Target, a DUF1330 domain-containing protein from Actibacterium mucosum: MFEFAVGKAVEGKEEQLFGQYFPQVGPIVGSHGGRPVGGFQVLSYPAGSAEVAFGALFLWPSRAAYDALHADEAFKAVVPLRDEAMSVLNSGNFFDTGAGAEVTLDPAQTYAIVMADHPIEGALLALPAATDTQGRDFAGKTLSILPAETAPECDTRFEIRMNPPA

Starting design, an 86-residue minibinder: GIEAYVKVRFEPDPDDPDESVYIFDVKAVDDDGNTAKATRTVLAKLFVSKLHVYMYIFNLAMEEAAQLPGDLTKIHFDLEGLDPNL

Co-folded model of the target and the binder:
Amino acid sequence: MFEFAVGKAVEGKEEQLFGQYFPQVGPIVGSHGGRPVGGFQVLSYPAGSAEVAFGALFLWPSRAAYDALHADEAFKAVVPLRDEAMSVLNSGNFFDTGAGAEVTLDPAQTYAIVMADHPIEGALLALPAATDTQGRDFAGKTLSILPAETAPECDTRFEIRMNPPA
Amino acid sequence: GIEAYVKVRFEPDPDDPDESVYIFDVKAVDDDGNTAKATRTVLAKLFVSKLHVYMYIFNLAMEEAAQLPGDLTKIHFDLEGLDPNL
Repeated sequence: MFEFAVGKAVEGKEEQLFGQYFPQVGPIVGSHGGRPVGGFQVLSYPAGSAEVAFGALFLWPSRAAYDALHADEAFKAVVPLRDEAMSVLNSGNFFDTGAGAEVTLDPAQTYAIVMADHPIEGALLALPAATDTQGRDFAGKTLSILPAETAPECDTRFEIRMNPPA
Repeated sequence: GIEAYVKVRFEPDPDDPDESVYIFDVKAVDDDGNTAKATRTVLAKLFVSKLHVYMYIFNLAMEEAAQLPGDLTKIHFDLEGLDPNL
């Protein structure tokens, strides 16, 4: 199960978020089976939405594992460090992993992430919303990733630059 | 538990005088001294901010720790070698 998350750091607190919170939360996330799959810069975000500057995909073994993280007292203890350093956070958006080959995105290219009722034609990757996303921002949507130059103009479009693969 | 360490160096690209690279040294070590290591060389221009470097090294740390049996308990970043202008 993929988790899609986007956000923005408080100006001047980027090192607190990434240099202090990430090293502390990583082991806790890992203890519940969570894995970061890819991070990205947000170059543009949907019109009328909150500004976001970065995002990530996480892989979770189940929704129960994600919920167990949020109930973990060690996680709760580090959350204030994150909340002080983030001005926007939109997380807990779940998508099915699907069956198939892995797709490697070129970090030198600009891609679009488009949220729509159906996969976008020409998508390199298309992930339907997980069945337990009810009441989430992208419930019932399909996450499509495709080259930005071929992506449709729409109100659900993120333009991204992927980090290099680990 | 497992502890992961990531260190960055910023150097000229030996194959292109107009480019620079980051060299990331990642190491995971368990309580018995069993070690997993990797090195990654990446064109510096692919990282447009310190944020992207942090996100990348977080992924490196998690991935390298997964090479050892057991649980990751601590992550250490050493960014003294980062481009000071980034």

The site spanned a helical stretch of the target around Phe18, Phe22 and Pro23, strand residues including Gln41 and Phe54, and the C-terminal tail from Asn163 to Ala166. The starting binder met it mainly with its first helix, nearby loops and fourth strand. All structures and binding effects described here were computed, and however plausible, none was measured.

The first design carried F77Y, which was predicted to improve binding. On the binder's fourth strand, the ring lay against the target's Pro23 with or without the hydroxyl, while the binder's His52 lost a hydrogen bond to the target's Gln41. These contacts did not explain the gain. The design became the running best.

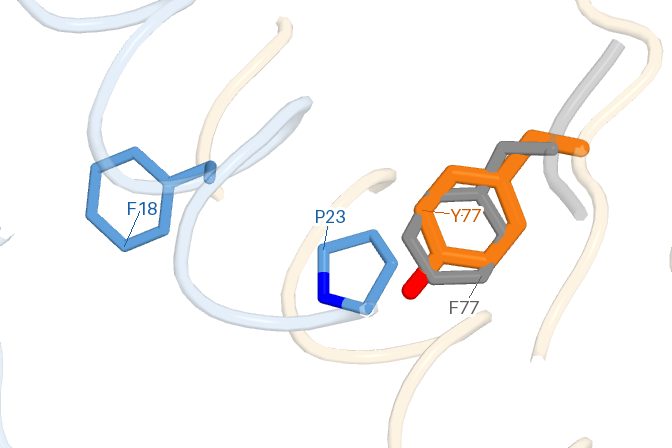
F77Y near the target's Phe18 and Pro23, with the old side chain in gray, the new one in orange and target residues in blue. Only one of the repeated predictions is pictured each time, with dashes for its possible hydrogen bonds; the text follows the consensus of the predictions, so the two can differ.

R40W, on the third strand, was predicted to impair binding. Arginine had only grazed the target's Ala166, whereas tryptophan rested against it, and the binder's Met55 gained contact with the target's Phe40. However, the backbone of the binder's His52 lost its hydrogen bond to the target's Asn163, which may have outweighed the added packing. The edit was dropped.

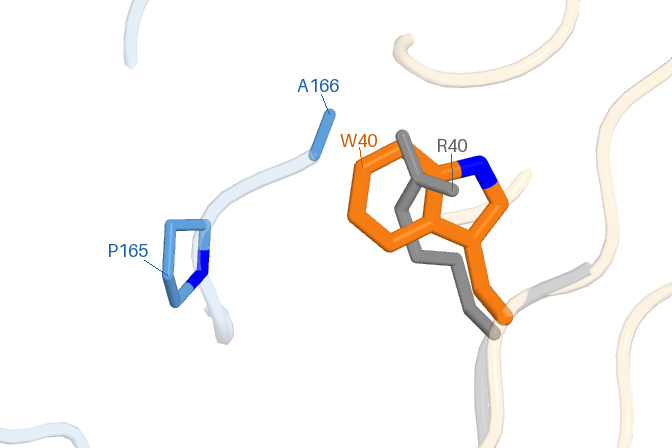
R40W beside the target's Pro165 and Ala166.

Together, K27E and T73G were predicted to improve binding. Position 27, on the binder's second strand, had no lasting contact with the target as either residue. In a binder loop, Thr73 had brushed the target's Pro27, and Gly73 instead made a backbone hydrogen bond to the target's Gln24.

The binder also settled into a different position. Its Lys45 backbone bonded to the target's Arg161, and its Val48 met the target's Leu43 and Arg161, while contacts with the target's Pro107, Asn163 and Pro164 were lost or rearranged. Glycine's flexibility may have allowed the move, but neither edit was tested alone. Both were carried into the new running best.

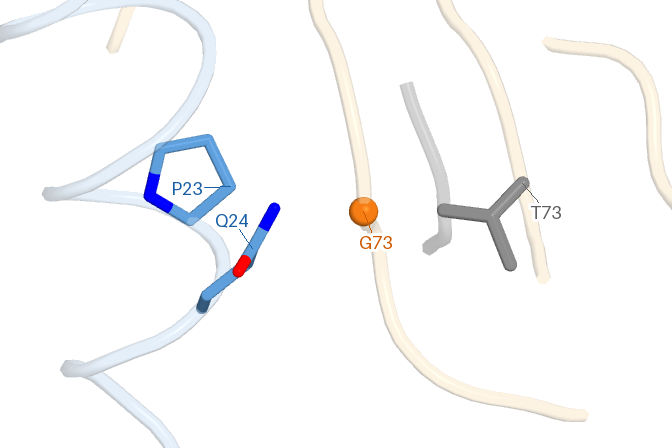
T73G near the target's Pro23 and Gln24, with the old binder superimposed on the new pose.

The next design combined Y54K and G73K, and was predicted to impair binding. The binder's helical Tyr54 had covered the target's Glu14, Glu15 and Phe18, but lysine scarcely reached Glu14. Lys73 lacked glycine's bond to the target's Gln24, and hydrogen bonds from the binder's Ser49 and His52 backbone to the target's Gln41 also disappeared. With changes at both positions, this design could not apportion the loss, and it was set aside.

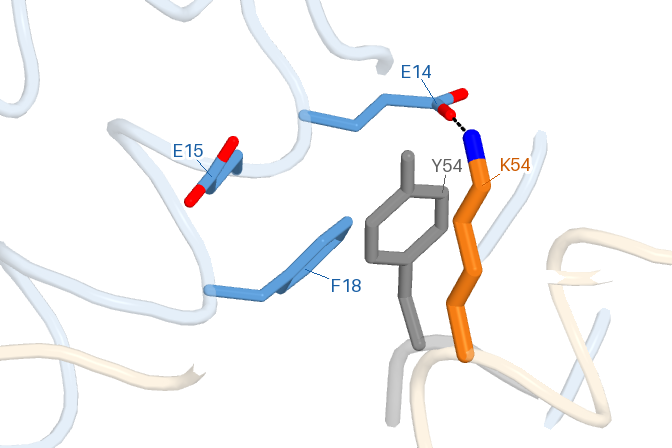
Y54K beside the target's Glu14, Glu15 and Phe18.

For F47L, I75L and Y77R together, the prediction was greatly impaired binding. Leu47, in a binder loop, kept phenylalanine's contact with the target's Pro164. The binder's Ile75 had lain against the target's Gly19 and Pro23, with a backbone-to-backbone hydrogen bond to Gly19, whereas leucine made only glancing contact. Arg77 formed a salt bridge with the target's Glu15 but gave up the hold that tyrosine now had on the target's Phe18 and Gly19. A charge pair seemed a poor substitute for a close-fitting strand, although no single edit could be blamed. None was kept.

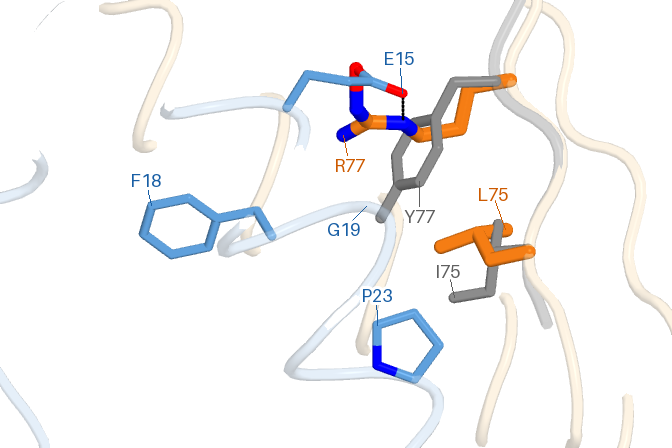
Y77R and I75L near the target's Glu15, Phe18, Gly19 and Pro23, with the old binder superimposed on the new pose.

Y54K on its own was predicted to impair binding severely. Again, broad contact with the target's Glu14, Glu15 and Phe18 shrank to a light touch on Glu14, and the same bonds to the target's Gln41 were lost. The binder's Leu51 also left the target's Phe18. Lysine might seem a natural partner for glutamates, but the ring's flat surface apparently mattered more than opposite charge. Tyr54 stayed.

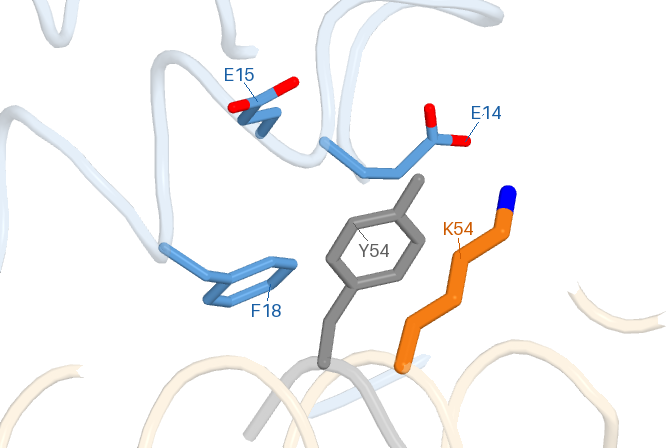
Y54K as a single edit, with the target's Glu14, Glu15 and Phe18.

Greatly impaired binding was the prediction for F58V. From the binder's helix, Phe58 had reached the target's Phe22 and Pro23, while the shorter valine met Phe18 instead. The binder's Ser49 and His52 backbone lost their bonds to the target's Gln41, suggesting that the large ring helped seat the whole helix. Valine's β-branching is also generally unfavorable in helices. The edit was discarded.

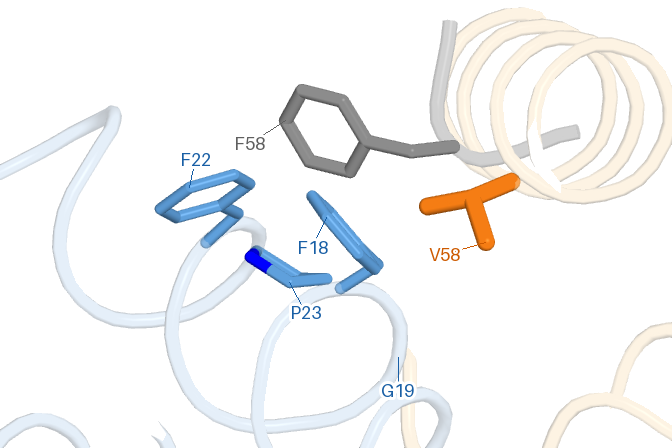
F58V among the target's Phe18, Gly19, Phe22 and Pro23.

F58Y was predicted to leave binding about the same. Tyrosine preserved the contacts with the target's Phe22 and Pro23, although the binder's Gly73 lost its bond to the target's Gln24. Set beside valine, this suggested that the position needed a ring's reach and had little use for a hydroxyl. The running best kept Phe58.

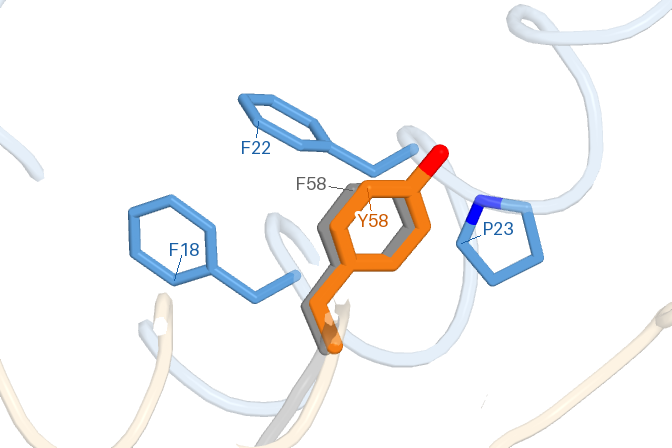
F58Y beside the target's Phe18, Phe22 and Pro23.

A design with V48D, H52S and N59Y was predicted to impair binding. In a binder loop, Asp48 traded valine's packing against the target's Gln41, Leu43 and Arg161 for a salt bridge to Arg161. The binder's His52 had tied the target's strand and tail together, with hydrogen bonds to Gln41, Asn163 and the Met162 backbone, and serine kept only faint contact there. Tyr59 reached the target's Pro36, Gly38 and Ala166, where asparagine had merely skimmed the tail, and the binder moved. Losing the histidine network was a plausible cause, though it was not isolated. The edits were dropped.

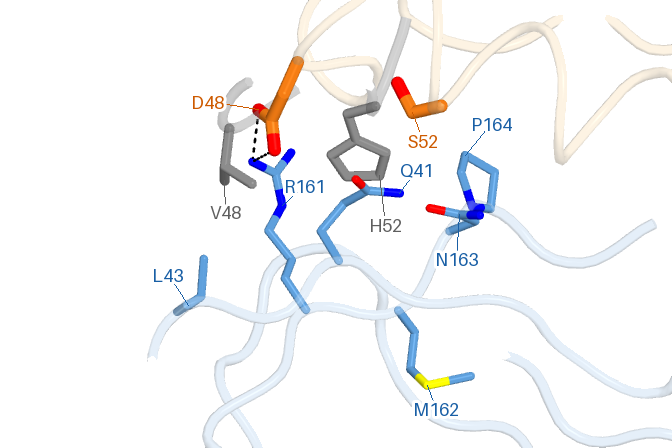
H52S and V48D near the target's Gln41, Leu43 and Arg161 through Pro164.

D71F, L72M and G73M, all in one binder loop, made no appreciable difference to predicted binding. Positions 71 and 72 still lay against the target's Pro27 and Pro23, respectively. Met73 kept the backbone bond to the target's Gln24 and added packing against it, while the binder's Lys45 lost its bond to the target's Arg161. Glycine was thus not essential for reaching Gln24, but the extra hydrophobic bulk brought no evident return and was not kept.

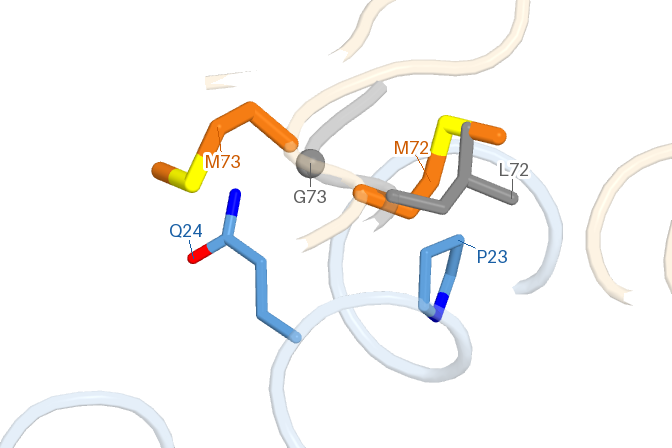
G73M and L72M beside the target's Pro23 and Gln24.

With N59E and Y77F, predicted binding was essentially unchanged. Like asparagine, the binder's Glu59 only skirted the target's tail. Phe77 retained the packing against the target's Glu15, Phe18 and Gly19, without tyrosine's hydrogen bonds to Glu15 and the Phe18 backbone. In this pose the ring appeared to do most of the work. The running best stayed as it was.

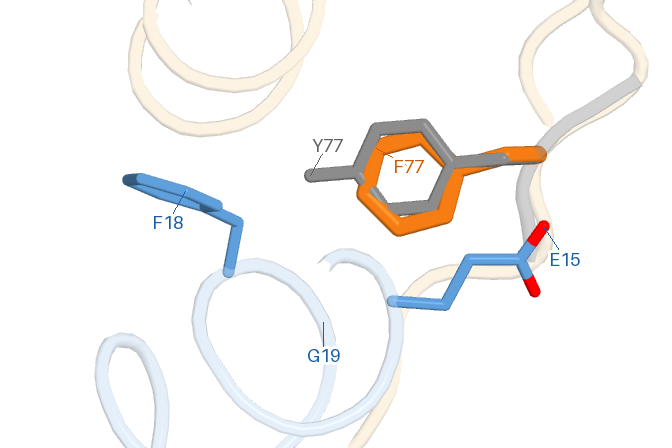
Y77F against the target's Glu15, Phe18 and Gly19.

L51E was predicted neither to improve nor to impair binding. Near the start of the binder's helix, leucine had contacted the target's Phe18, Ala53 and Phe54. Glutamate still met the phenylalanines and formed a salt bridge with the target's Lys8. That gain may have been offset by the cost of placing a charge beside aromatic rings, and by the binder's His52 losing its bond to the target's Met162 backbone. The edit was not adopted.

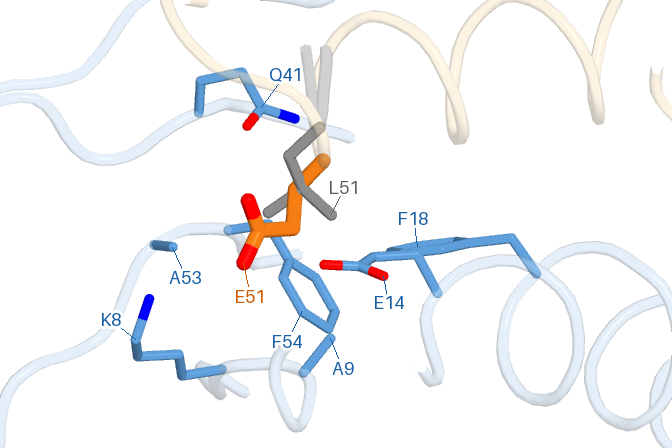
L51E among target residues including Lys8, Phe18, Ala53 and Phe54.

Binding was predicted to be impaired by M55K. One helical turn further along, the binder's Met55 had touched the target's Phe18, Phe54 and Asn163. Lysine lost the contact with Phe54, and the binder's His52 backbone let go of the target's Gln41. Though similar in length to methionine, lysine ends in a charge, which probably suited this aromatic patch poorly. Met55 was retained.

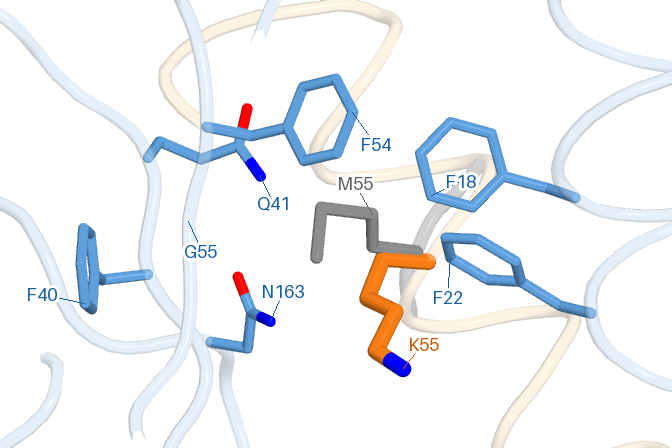
M55K among target residues including Phe18, Gln41, Phe54 and Asn163.

The helix edits M55I, F58L and L60E were together predicted to impair binding greatly. The binder could not be placed reliably, so its new contacts were unknown. Previously, its Met55 and Phe58 had covered the target's Phe18, Phe54, Phe22 and Pro23, while its Leu60 had just brushed the target's Ala166. Reshaping the central side chains may have spoiled the fit even though they stayed hydrophobic, but that remained a guess. None of the edits was kept.

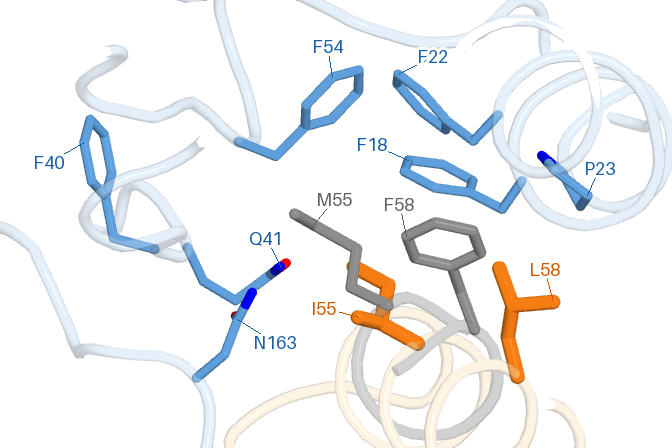
M55I and F58L with target residues including Phe18, Phe22, Pro23 and Phe54.

L46P, in the loop before the helix, was predicted to impair binding sharply. Leucine had rested against the target's Ala108 and Pro164, whereas proline made only slight contact with Arg161 and Pro164. The binder's Lys45 lost its bond to the target's Arg161, and its Val48 came away from the target's Gln41 and Leu43. Proline's constrained backbone probably distorted the loop, spreading the damage to its neighbors. The design was discarded.

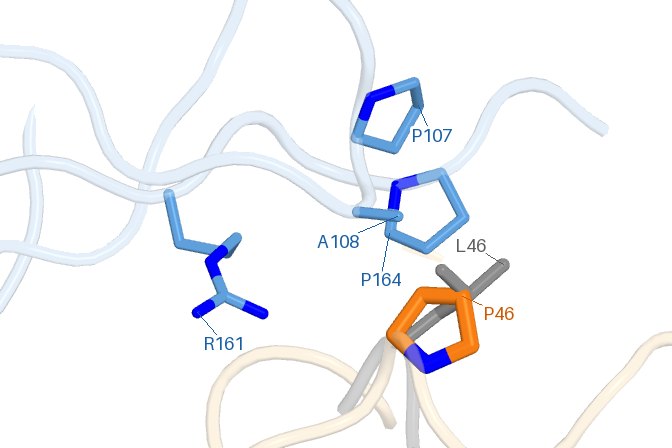
L46P near the target's Pro107, Ala108, Arg161 and Pro164.

For Y56W, G73K and K74R, the prediction was little change in binding. On the binder's helix, Trp56 kept tyrosine's contacts with the target's Pro164 and Ala166 and added hydrogen bonding to the Pro164 and Pro165 backbone. This time Lys73 preserved the bond to the target's Gln24, and on the fourth strand Arg74 lay against the target's Gln20, which lysine had only grazed. The extra contacts gave no net benefit, perhaps because they lay at the rim, and the running best stood.

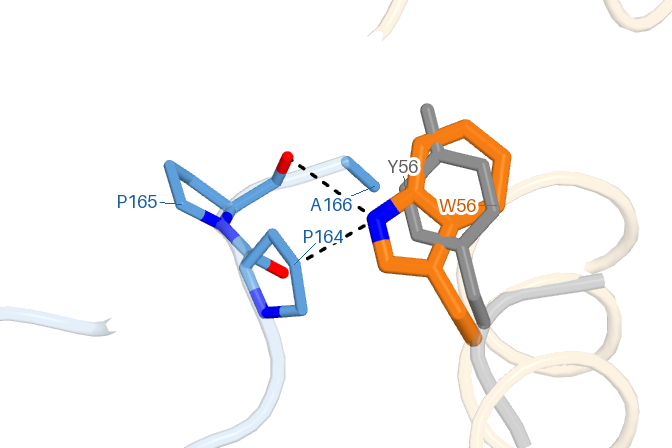
Y56W beside the target's Pro164, Pro165 and Ala166.

R40W, L51V and Y77F in combination were predicted to improve binding. The binder's Trp40 again rested against the target's Ala166, which arginine had hardly reached. Val51 kept leucine's contacts with the target's Phe18 and Phe54 but not Ala53. Phe77 still covered the target's Glu15, Phe18 and Gly19, without tyrosine's hydrogen bonds. The smaller valine may have let the helix sit more comfortably, although the contacts offered no clear explanation. All three edits entered the running best.

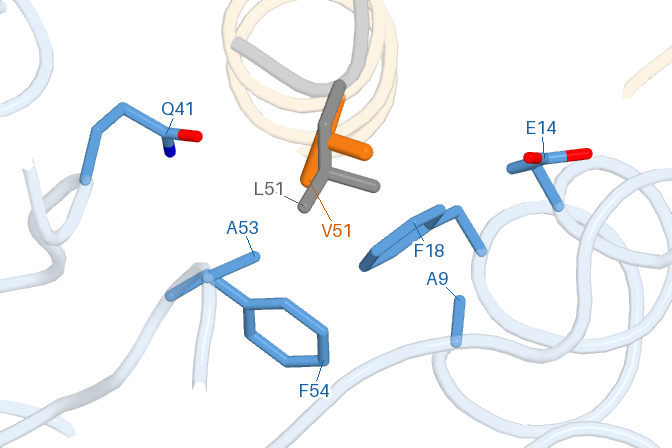
L51V among target residues including Phe18, Gln41, Ala53 and Phe54.

The reversion W40R was predicted to have no real effect on binding. Arginine returned to a light touch on the target's Ala166, and the binder's Leu60 lost its contact with that residue. Tryptophan therefore seemed to contribute little to the preceding gain, leaving L51V, Y77F or the pair. Since Y77F had been neutral alongside N59E, L51V was the likelier source, though it was never tested alone. The running best kept Trp40.

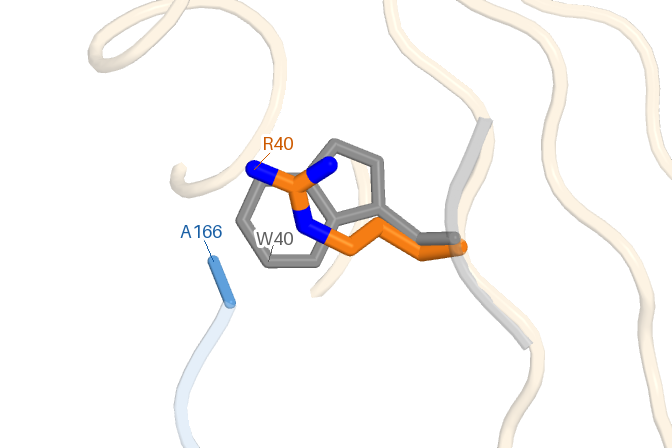
W40R beside the target's Ala166.

The best design overall carried K27E, R40W, L51V and T73G, with position 77 back at its original phenylalanine. It was predicted to bind far better than the start, and its interface was modelled with confidence.

Final design: GIEAYVKVRFEPDPDDPDESVYIFDVEAVDDDGNTAKATWTVLAKLFVSKVHVYMYIFNLAMEEAAQLPGDLGKIHFDLEGLDPNL

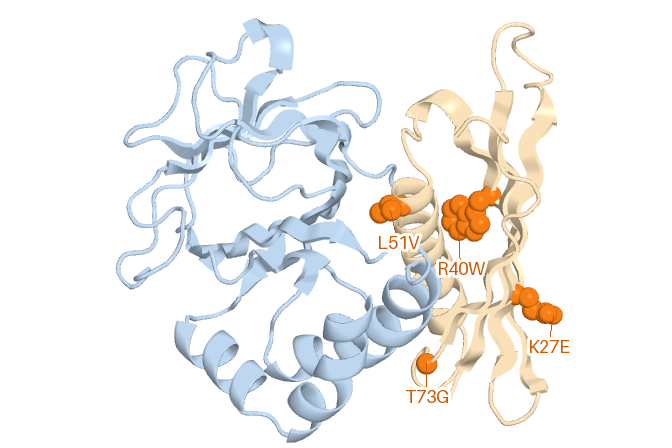
The whole final complex, with the target in pale blue, the binder in pale orange and the side chains that differ from the start as orange spheres.

Against this target, the predictions favored a helix with uncharged, closely fitting side chains over the target's Phe18, Phe22, Pro23 and Phe54. That meant tyrosine at binder position 54, methionine at 55, phenylalanine or tyrosine at 58, and probably a compact valine at 51. On one flank, they favored a loop with Leu46, Val48 and Ser49, followed by His52, holding the target's Gln41, Leu43 and Arg161 through Pro164. On the other, they favored Ile75 and an aromatic ring at 77 against the target's helix around Gly19, with the backbone at 73 reaching the target's Gln24. The support for positions 48, 52, 73 and 75 came from combined edits, and position 49 was never varied.

The predictions disfavored lysine at binder positions 54 and 55, a small side chain at 58 and proline at 46. No design that introduced a salt bridge was predicted to bind better, and extra bulk at positions 40, 56 and 71 through 74 brought no clear gain. They favored preserving the central aromatic fit and the hydrogen bonds around the target's Gln41 over adding contacts at the edges.